Tuning a nanobody against a WYL domain-containing protein

The target is a WYL domain-containing protein from unclassified Chitinophagaceae: MHLEFSRMVQFSLLVKAGNRVREFNFRKLRNPGEEQLTVNVCDERGDRILFDMHKRDGNWRIAAAGLPPWITQSEEQIRSAVEQELTRW

The starting nanobody, numbered sequentially along its chain, is: QVQLVESGGGLVQAGGSLRLSCAASGFTFRDHVMAWYRQAPGKEREWVAAIGRASDLTKYADSVKGRFTISRDNAKNTVYLQMNSLKPEDTAVYYCYVDVYGDYWGQGTQVTVSA

Predicted structure:
């Protein structure tokens, strides 16, 4: 039995979205088999934007509508960074 | 009001090193991502490195990976850029940057790398 079986895992990643680098903060509940991340990122006004990502067909995808373009247009960069980080576990 | 003041630029031979500093004030420094950008003559300003709130959360442009190191000292409200193995292509004005309800830039510090 893994010590991480029922634990929340938190990590942060710097993602370049256009001409700016932002800190995205991730929470992943339950491991293994967990296919959801809760994500927050601070916008230019200092407000936290909260959204989910789900893993579908082997790829992490944003699972929310109405997000600013600098988040939605960065989905590939966010996904790549998440997959790279989770591989290191 | 947000202020960023860069220092440490100068003239150095290729292969040499410089350490840039950026003193920050007017915001809660420890709560913000800090970054370095540079602008060579006739080119657009380009991102070089960023550091998250945790000092070990860093990211670099491919052109500087392995040669440049960004760091921060939250007690001194200062972000640093250690530049090693400098190349003539690194010649630029280097700017400290933060996003605190808008973009804020320092005045810049000139780095010149001679062949």
């Amino acid at each position: 039995m893994h010590l991480e079986f029922s634990r929340m895992v938190q990590f942060s990643l710097l993602v370049k979205a256009g001409n700016r680098v932002r800190e995205f903060n991730f929470r992943k509940l339950r491991n293994p088999g967990e296919e959801q991340l809760t994500v927050n990122v601070c916008d230019e006004r200092g407000d936290r934007i909260l959204f989910d990502m789900h893993k579908r067909d082997g790829n992490w995808r944003i699972a929310a509508a109405g997000l600013p373009p600098w988040i939605t247009q960065s989905e590939e960069q966010i996904r790549s960074a998440v997959e790279q980080e989770l591989t290191r576990w | 009001q947000v202020q960023l003041v860069e220092s440490g630029g100068g003239l150095v031979q290729a292969g040499g090193s410089l350490r840039l500093s950026c003193a920050a004030s007017g915001f809660t420094f420890r709560d913000h991502v800090m970054a370095w950008y540079r602008q060579a003559p006739g080119k657009e300003r380009e991102w070089v490195a960023a550091i998250g709130r945790a000092s070990d959360l860093t990211k670099y442009a491919d052109s500087v990976k392995g040669r440049f190191t960004i760091s921060r000292d939250n007690a001194k409200n200062t972000v640093y850029l250690q530049m090693n193995s400098l190349k003539p292509e690194d010649t630029a004005v280097y700017y400290c940057y933060v996003d605190v309800y808008g973009d804020y830039w320092g005045q810049g510090t000139q780095v010149t790398v001679s062949a």

Every structure here is computed, and the effect of each substitution is inferred from those predictions rather than measured.

What is the likely effect of R53G? A predicted loss in binding. In the parent, Arg53 of the nanobody's CDR2 forms a salt bridge and a backbone hydrogen bond with target Glu23, and hydrogen bonds to target Asn25. Glycine has no side chain to reach either residue, and the mutant cannot be placed reliably on the target. The arginine seems worth having despite the like charge of target Arg48 nearby.

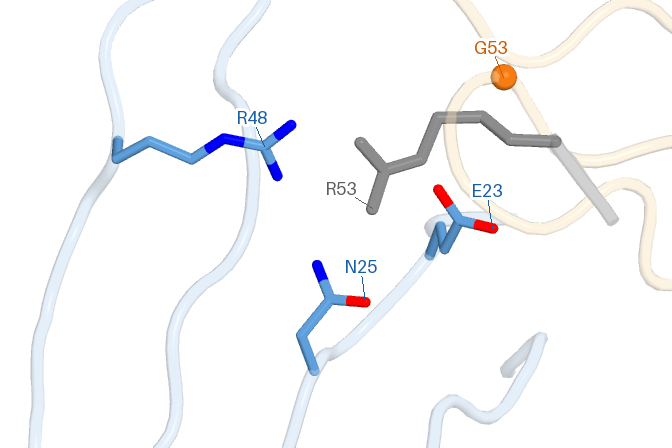
R53G beside target Glu23, Asn25 and Arg48, with the old side chain in gray, the new residue in orange and the target's residues in blue. Dashes in these pictures mark polar contacts in a single prediction; the discussion ignores those that don't recur across predictions.

How does a mutant with V33D and L57V compare with the parent? It probably underperforms by a wide margin, and no dependable pose emerges. Val33 in CDR1 and Leu57 in CDR2 both rest against target Leu14 and Glu23, with Leu57 also reaching Ser12. Aspartate would put a negative charge next to Glu23, while valine would shorten the reach of position 57. Either could be responsible.

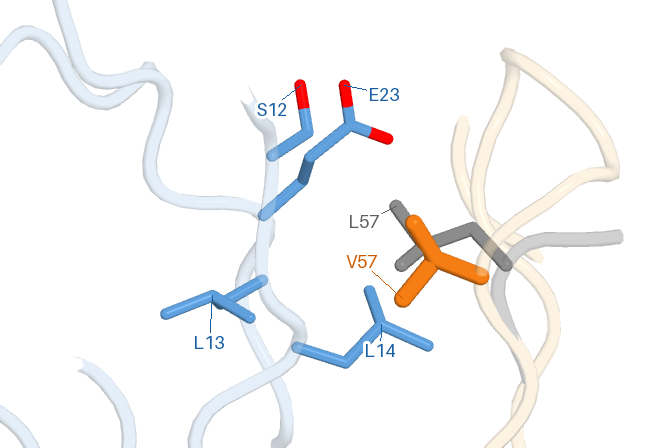
L57V, laid onto the parent's pose, with target Ser12, Leu13, Leu14 and Glu23.

How would binding shift if the nanobody took on Y101F? It would probably stay about the same. Tyr101 in CDR3 lies against target Arg45 and makes a backbone-to-backbone hydrogen bond with Glu44, both in a target loop. Phenylalanine keeps both contacts, which suggests that the hydroxyl contributes little. The parent stays as it is.

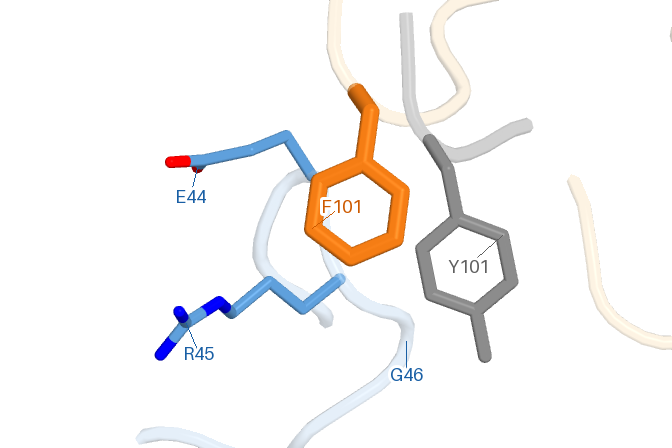
Y101F with target Glu44, Arg45 and Gly46.

Is G102K anything to worry about? No, it is predicted to leave binding alone. Gly102 in CDR3 only grazes target Glu44, and lysine does no more. A positive charge near a glutamate may look promising, but no salt bridge appears in the model, and the substitution is not kept.

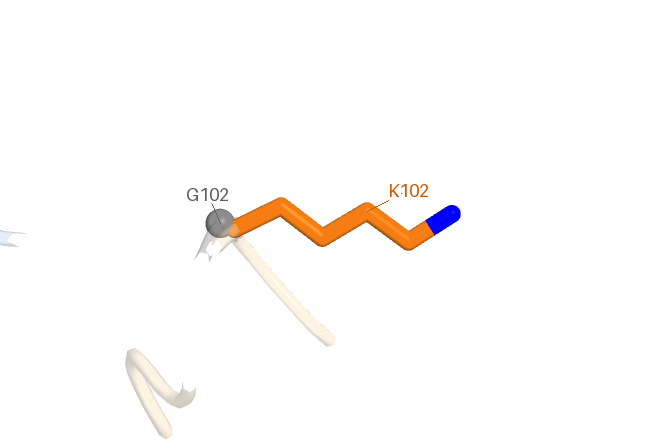
G102K, with no target residue close enough to be drawn.

What does D99E do to affinity for the target? Predicted affinity increases. Asp99 in CDR3 forms salt bridges with Arg20 and Arg22 on a target strand and touches Glu44. Glutamate keeps all of this, although it brings its charge close to that of Glu44. The contacts alone do not explain the gain, but the extra methylene may let the carboxylate meet the arginines at a better angle. This mutant becomes the parent.

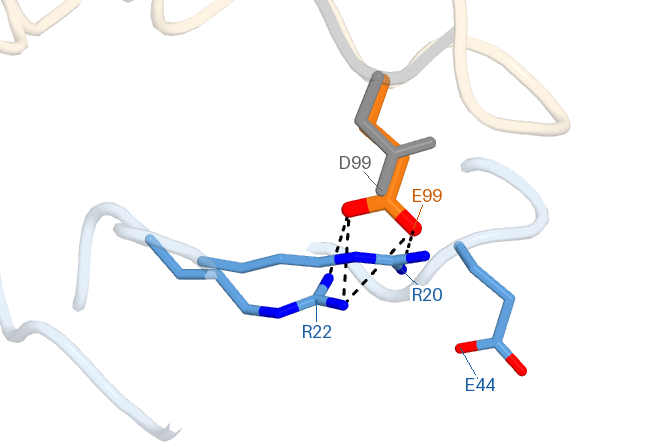
D99E with target Arg20, Arg22 and Glu44.

Would skipping the mutant with A50G and L57F mean missing a better binder? No, predicted binding declines steeply. In the parent's CDR2, Ala50 sits against target Val21, and Leu57 lies across target Ser12, Leu13, Leu14 and Glu23. Glycine removes a small hydrophobic contact, and phenylalanine asks for more room than leucine. The mutant has no convincing pose, and the two effects cannot be separated.

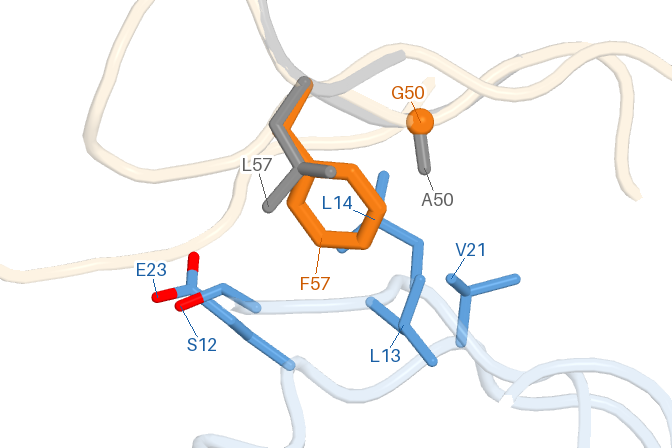
L57F and A50G, laid onto the parent's pose, with target Ser12, Leu13, Leu14, Val21 and Glu23.

What is Y101H likely to do? The prediction shows no real change. The parent's Tyr101 touches target Arg45 and Gly46 and shares a backbone hydrogen bond with Glu44. Histidine still leans on Arg45, but hydrogen bonds to the Arg45 backbone instead. It looks like an even trade, and the parent keeps its tyrosine.

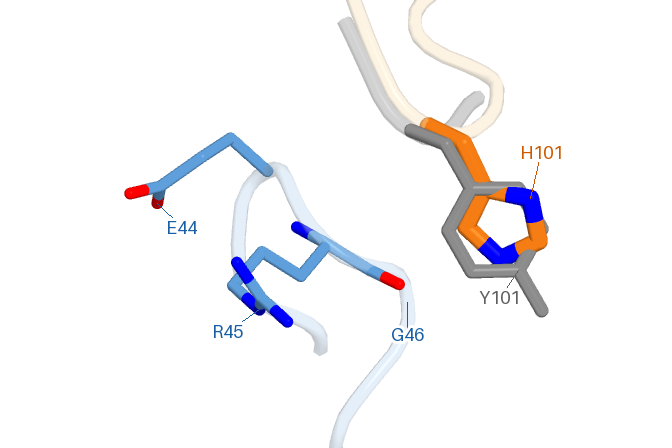
Y101H with target Glu44, Arg45 and Gly46.

How do E99K and D103Q together measure up against the parent? The mutant probably falls far short, with no trustworthy placement on the target. In the parent's CDR3, Glu99 pairs with target Arg20 and Arg22, and Asp103 also pairs with Arg20. These substitutions remove both negative charges and point a positive one at the arginines. Repulsion is a plausible cause, though neither substitution is tested alone.

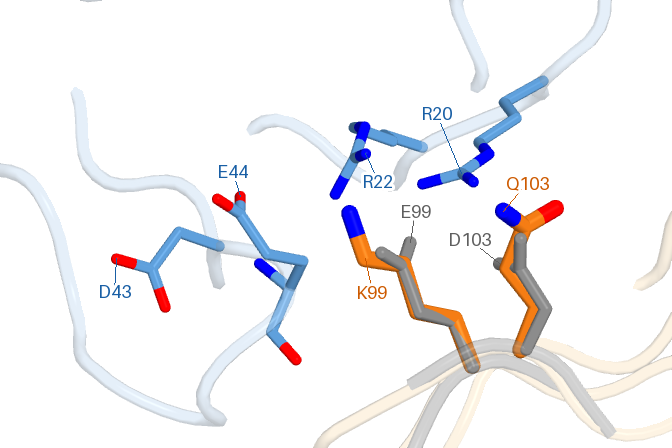
E99K and D103Q, laid onto the parent's pose, with target Arg20, Arg22, Asp43 and Glu44.

Which way would binding move with T58P? It would likely weaken a great deal. Thr58 in CDR2 only brushes target Leu14, so its own contact hardly explains why the mutant loses a reliable pose. Proline, however, restricts the backbone and lacks an amide hydrogen. It may distort the stretch that presents the nanobody's Leu57 and Lys59 to the target.

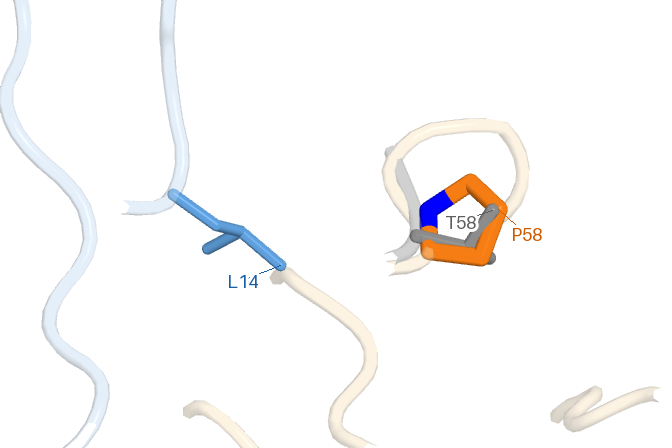
T58P with target Leu14.

Is there reason for concern about K59F? Yes, binding is predicted to worsen sharply. Lys59 in CDR2 lies against target Leu14 without forming a salt bridge, presumably using the hydrocarbon part of its side chain. A hydrophobic replacement might seem natural, yet the phenylalanine mutant finds no credible pose. A broad, rigid ring may not fit where a slim, flexible chain does.

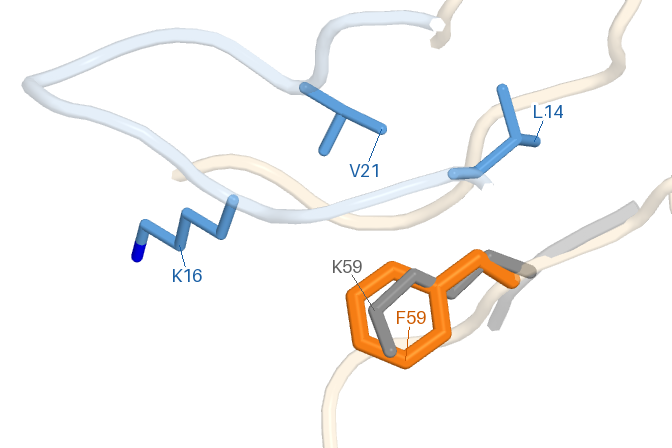
K59F with target Leu14, Lys16 and Val21.

What effect does K59I have on affinity? Predicted affinity decreases. Isoleucine keeps the lysine's contact with target Leu14 and adds one with Val21, but the nanobody's Leu57 loses touch with target Leu13. The branched side chain may nudge CDR2 out of place. With both hydrophobic replacements faring worse, lysine's flexibility or its charge seems to matter.

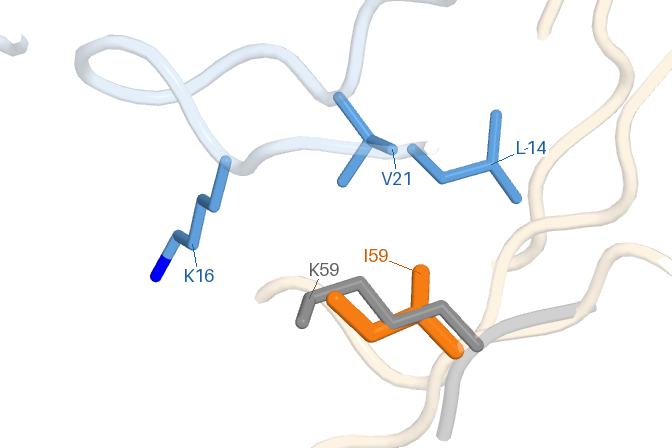
K59I with target Leu14, Lys16 and Val21.

Would we overlook a better binder by leaving out the mutant with V33L and A50V? No, it is expected to bind much less well. In this parent, Val33 touches target Glu23 and Ala50 touches target Val21. Both substitutions add bulk against the same target strand, and no clear pose survives. Crowding is a reasonable guess, but it cannot be pinned on either position.

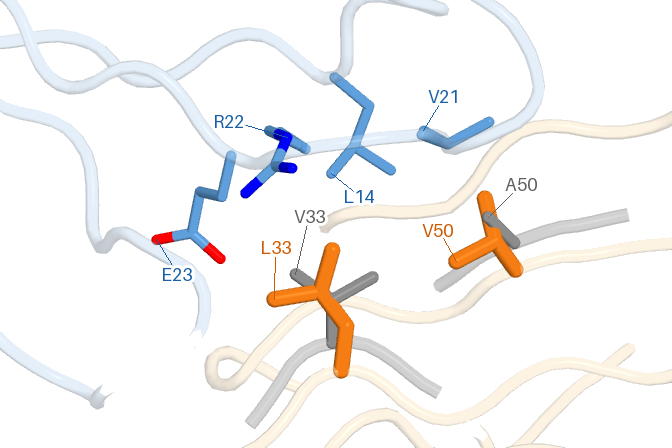
V33L and A50V with target Leu14, Val21, Arg22 and Glu23.

What should we expect from D103W? Likely a large loss in binding. The nanobody's Asp103 forms a salt bridge with target Arg20, whereas tryptophan merely rests against that arginine. Aromatic rings often pair well with arginine, but this one may be too bulky for the end of CDR3. This mutant alone cannot tell us whether the added bulk or the lost charge matters more.

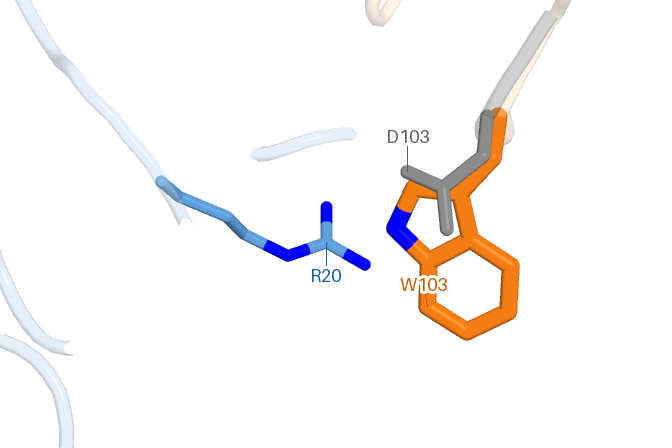
D103W with target Arg20.

How does the mutant with M34I and D103S fare against the parent? It probably outperforms it. Position 34 in CDR1 makes no lasting contact with the target as either methionine or isoleucine. Ser103 gives up the salt bridge to target Arg20 and gains no stable contact in return. The contacts do not explain the improvement, and neither substitution can take the credit alone. Still, the salt bridge looks dispensable here, which points to bulk as tryptophan's problem. Both substitutions go into the new parent.

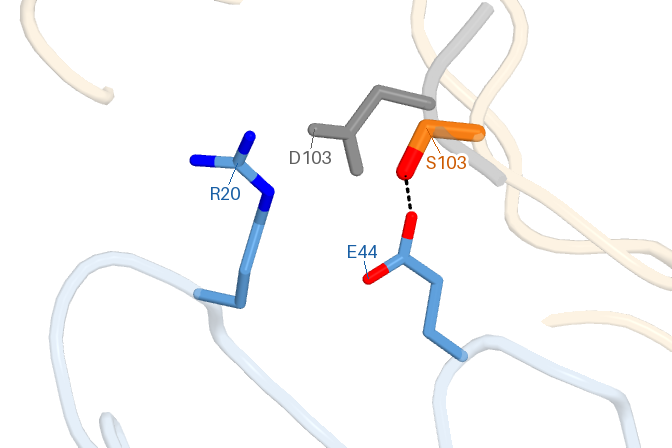
D103S with target Arg20 and Glu44.

How would binding shift if this new parent took on Y101H? It would probably strengthen. Here the nanobody's Tyr101 only rests against target Arg45. Histidine hydrogen bonds to the Arg45 backbone, and the nanobody's Ser103 gains a backbone hydrogen bond with target Glu44. The same substitution was neutral earlier, so its value seems to depend on its surroundings. This time the tyrosine has no hydrogen bond to trade away, and the CDR3 may settle more closely against the target loop. His101 is carried forward.

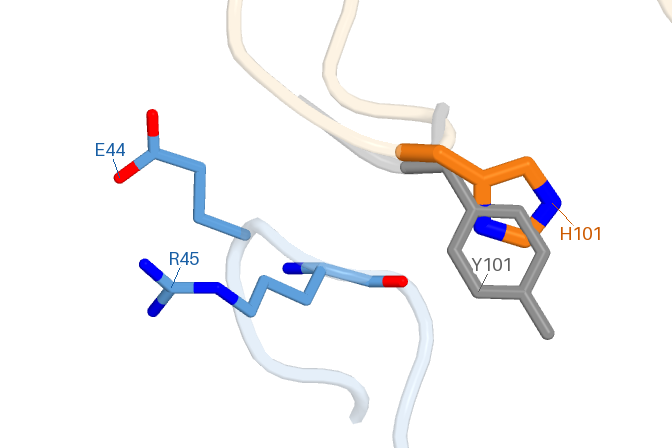
Y101H in the parent carrying Ile34 and Ser103, with target Glu44 and Arg45.

Should S103Y give us pause? Yes, binding is predicted to worsen. The parent's Ser103 now hydrogen bonds to target Glu44 through both backbone and side chain. Tyrosine replaces these bonds with simple packing against Glu44. The nanobody's Glu99 also ends up farther from the like charge of Glu44, but any relief is not enough. As with tryptophan, a large ring seems poorly suited to this position.

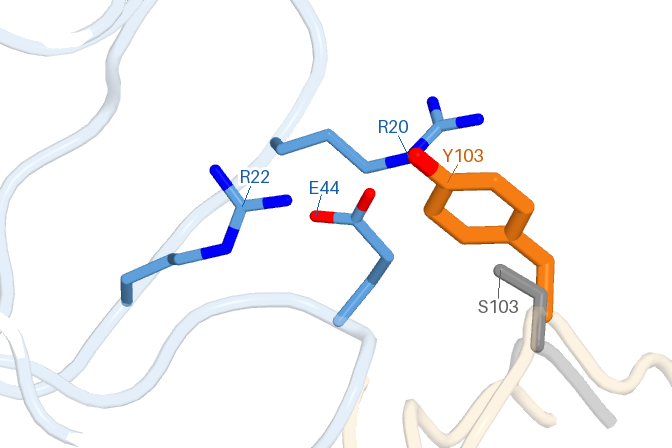
S103Y with target Arg20, Arg22 and Glu44.

How does L57A affect affinity? Predicted affinity drops sharply. The nanobody's Leu57 spans target Ser12, Leu13, Leu14 and Glu23, and alanine is too short to cover that patch. The mutant has no dependable pose. Because this substitution is made alone, it shows the importance of the leucine in a way the earlier double mutants could not.

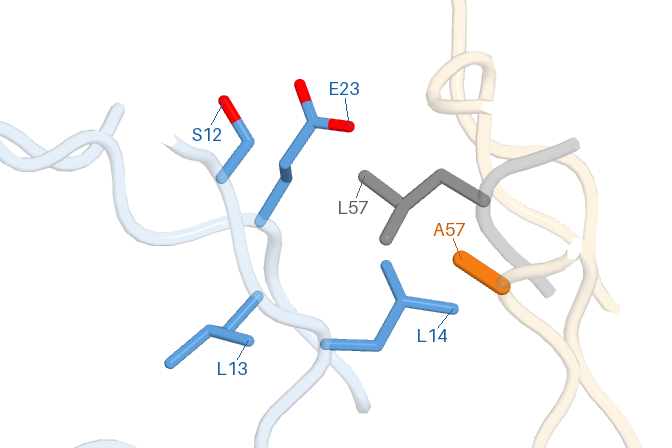
L57A with target Ser12, Leu13, Leu14 and Glu23.

The best design overall carries M34I, D99E, Y101H and D103S. It is predicted to bind far better than the starting nanobody, although confidence in its modelled interface is only moderate.

Its sequence is: QVQLVESGGGLVQAGGSLRLSCAASGFTFRDHVIAWYRQAPGKEREWVAAIGRASDLTKYADSVKGRFTISRDNAKNTVYLQMNSLKPEDTAVYYCYVEVHGSYWGQGTQVTVSA

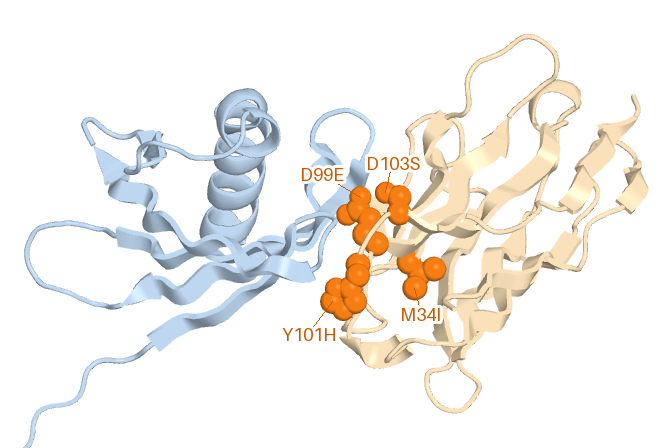
The whole final complex, with the target in pale blue, the nanobody in pale orange and the side chains that differ from the start as orange spheres.

What does this target want from a binder? Along the strands bearing target Leu14, Val21 and Glu23, the predictions favor a close fit of modest side chains: Leu57, flexible Lys59, and small Val33 and Ala50, though the last two were changed only in pairs. Arg53 supplies a positive, hydrogen-bonding partner for target Glu23 and Asn25. From the framework, Trp47 covers target Lys16 and Val21, and Tyr37 bonds to the backbone of target Asn19, but neither was varied.

In CDR3, the predictions favor an acid at position 99 facing target Arg20 and Arg22, with glutamate ahead of aspartate. They also favor compact polar residues, His101 and Ser103, hydrogen bonding to target Arg45 and Glu44. In the final model, the nanobody's Val100 and Gly102 add backbone bonds to target Gly46 and Glu44, and its Tyr97 bonds to target Arg20.

The predictions argue against stripping the side chain from position 53 or 57, putting proline at 58, replacing Lys59 with phenylalanine or isoleucine, and placing a large aromatic at 103. On the weaker evidence of double mutants, they also discourage a positive charge at 99, an acid at 33, and extra bulk at 33 and 50 together.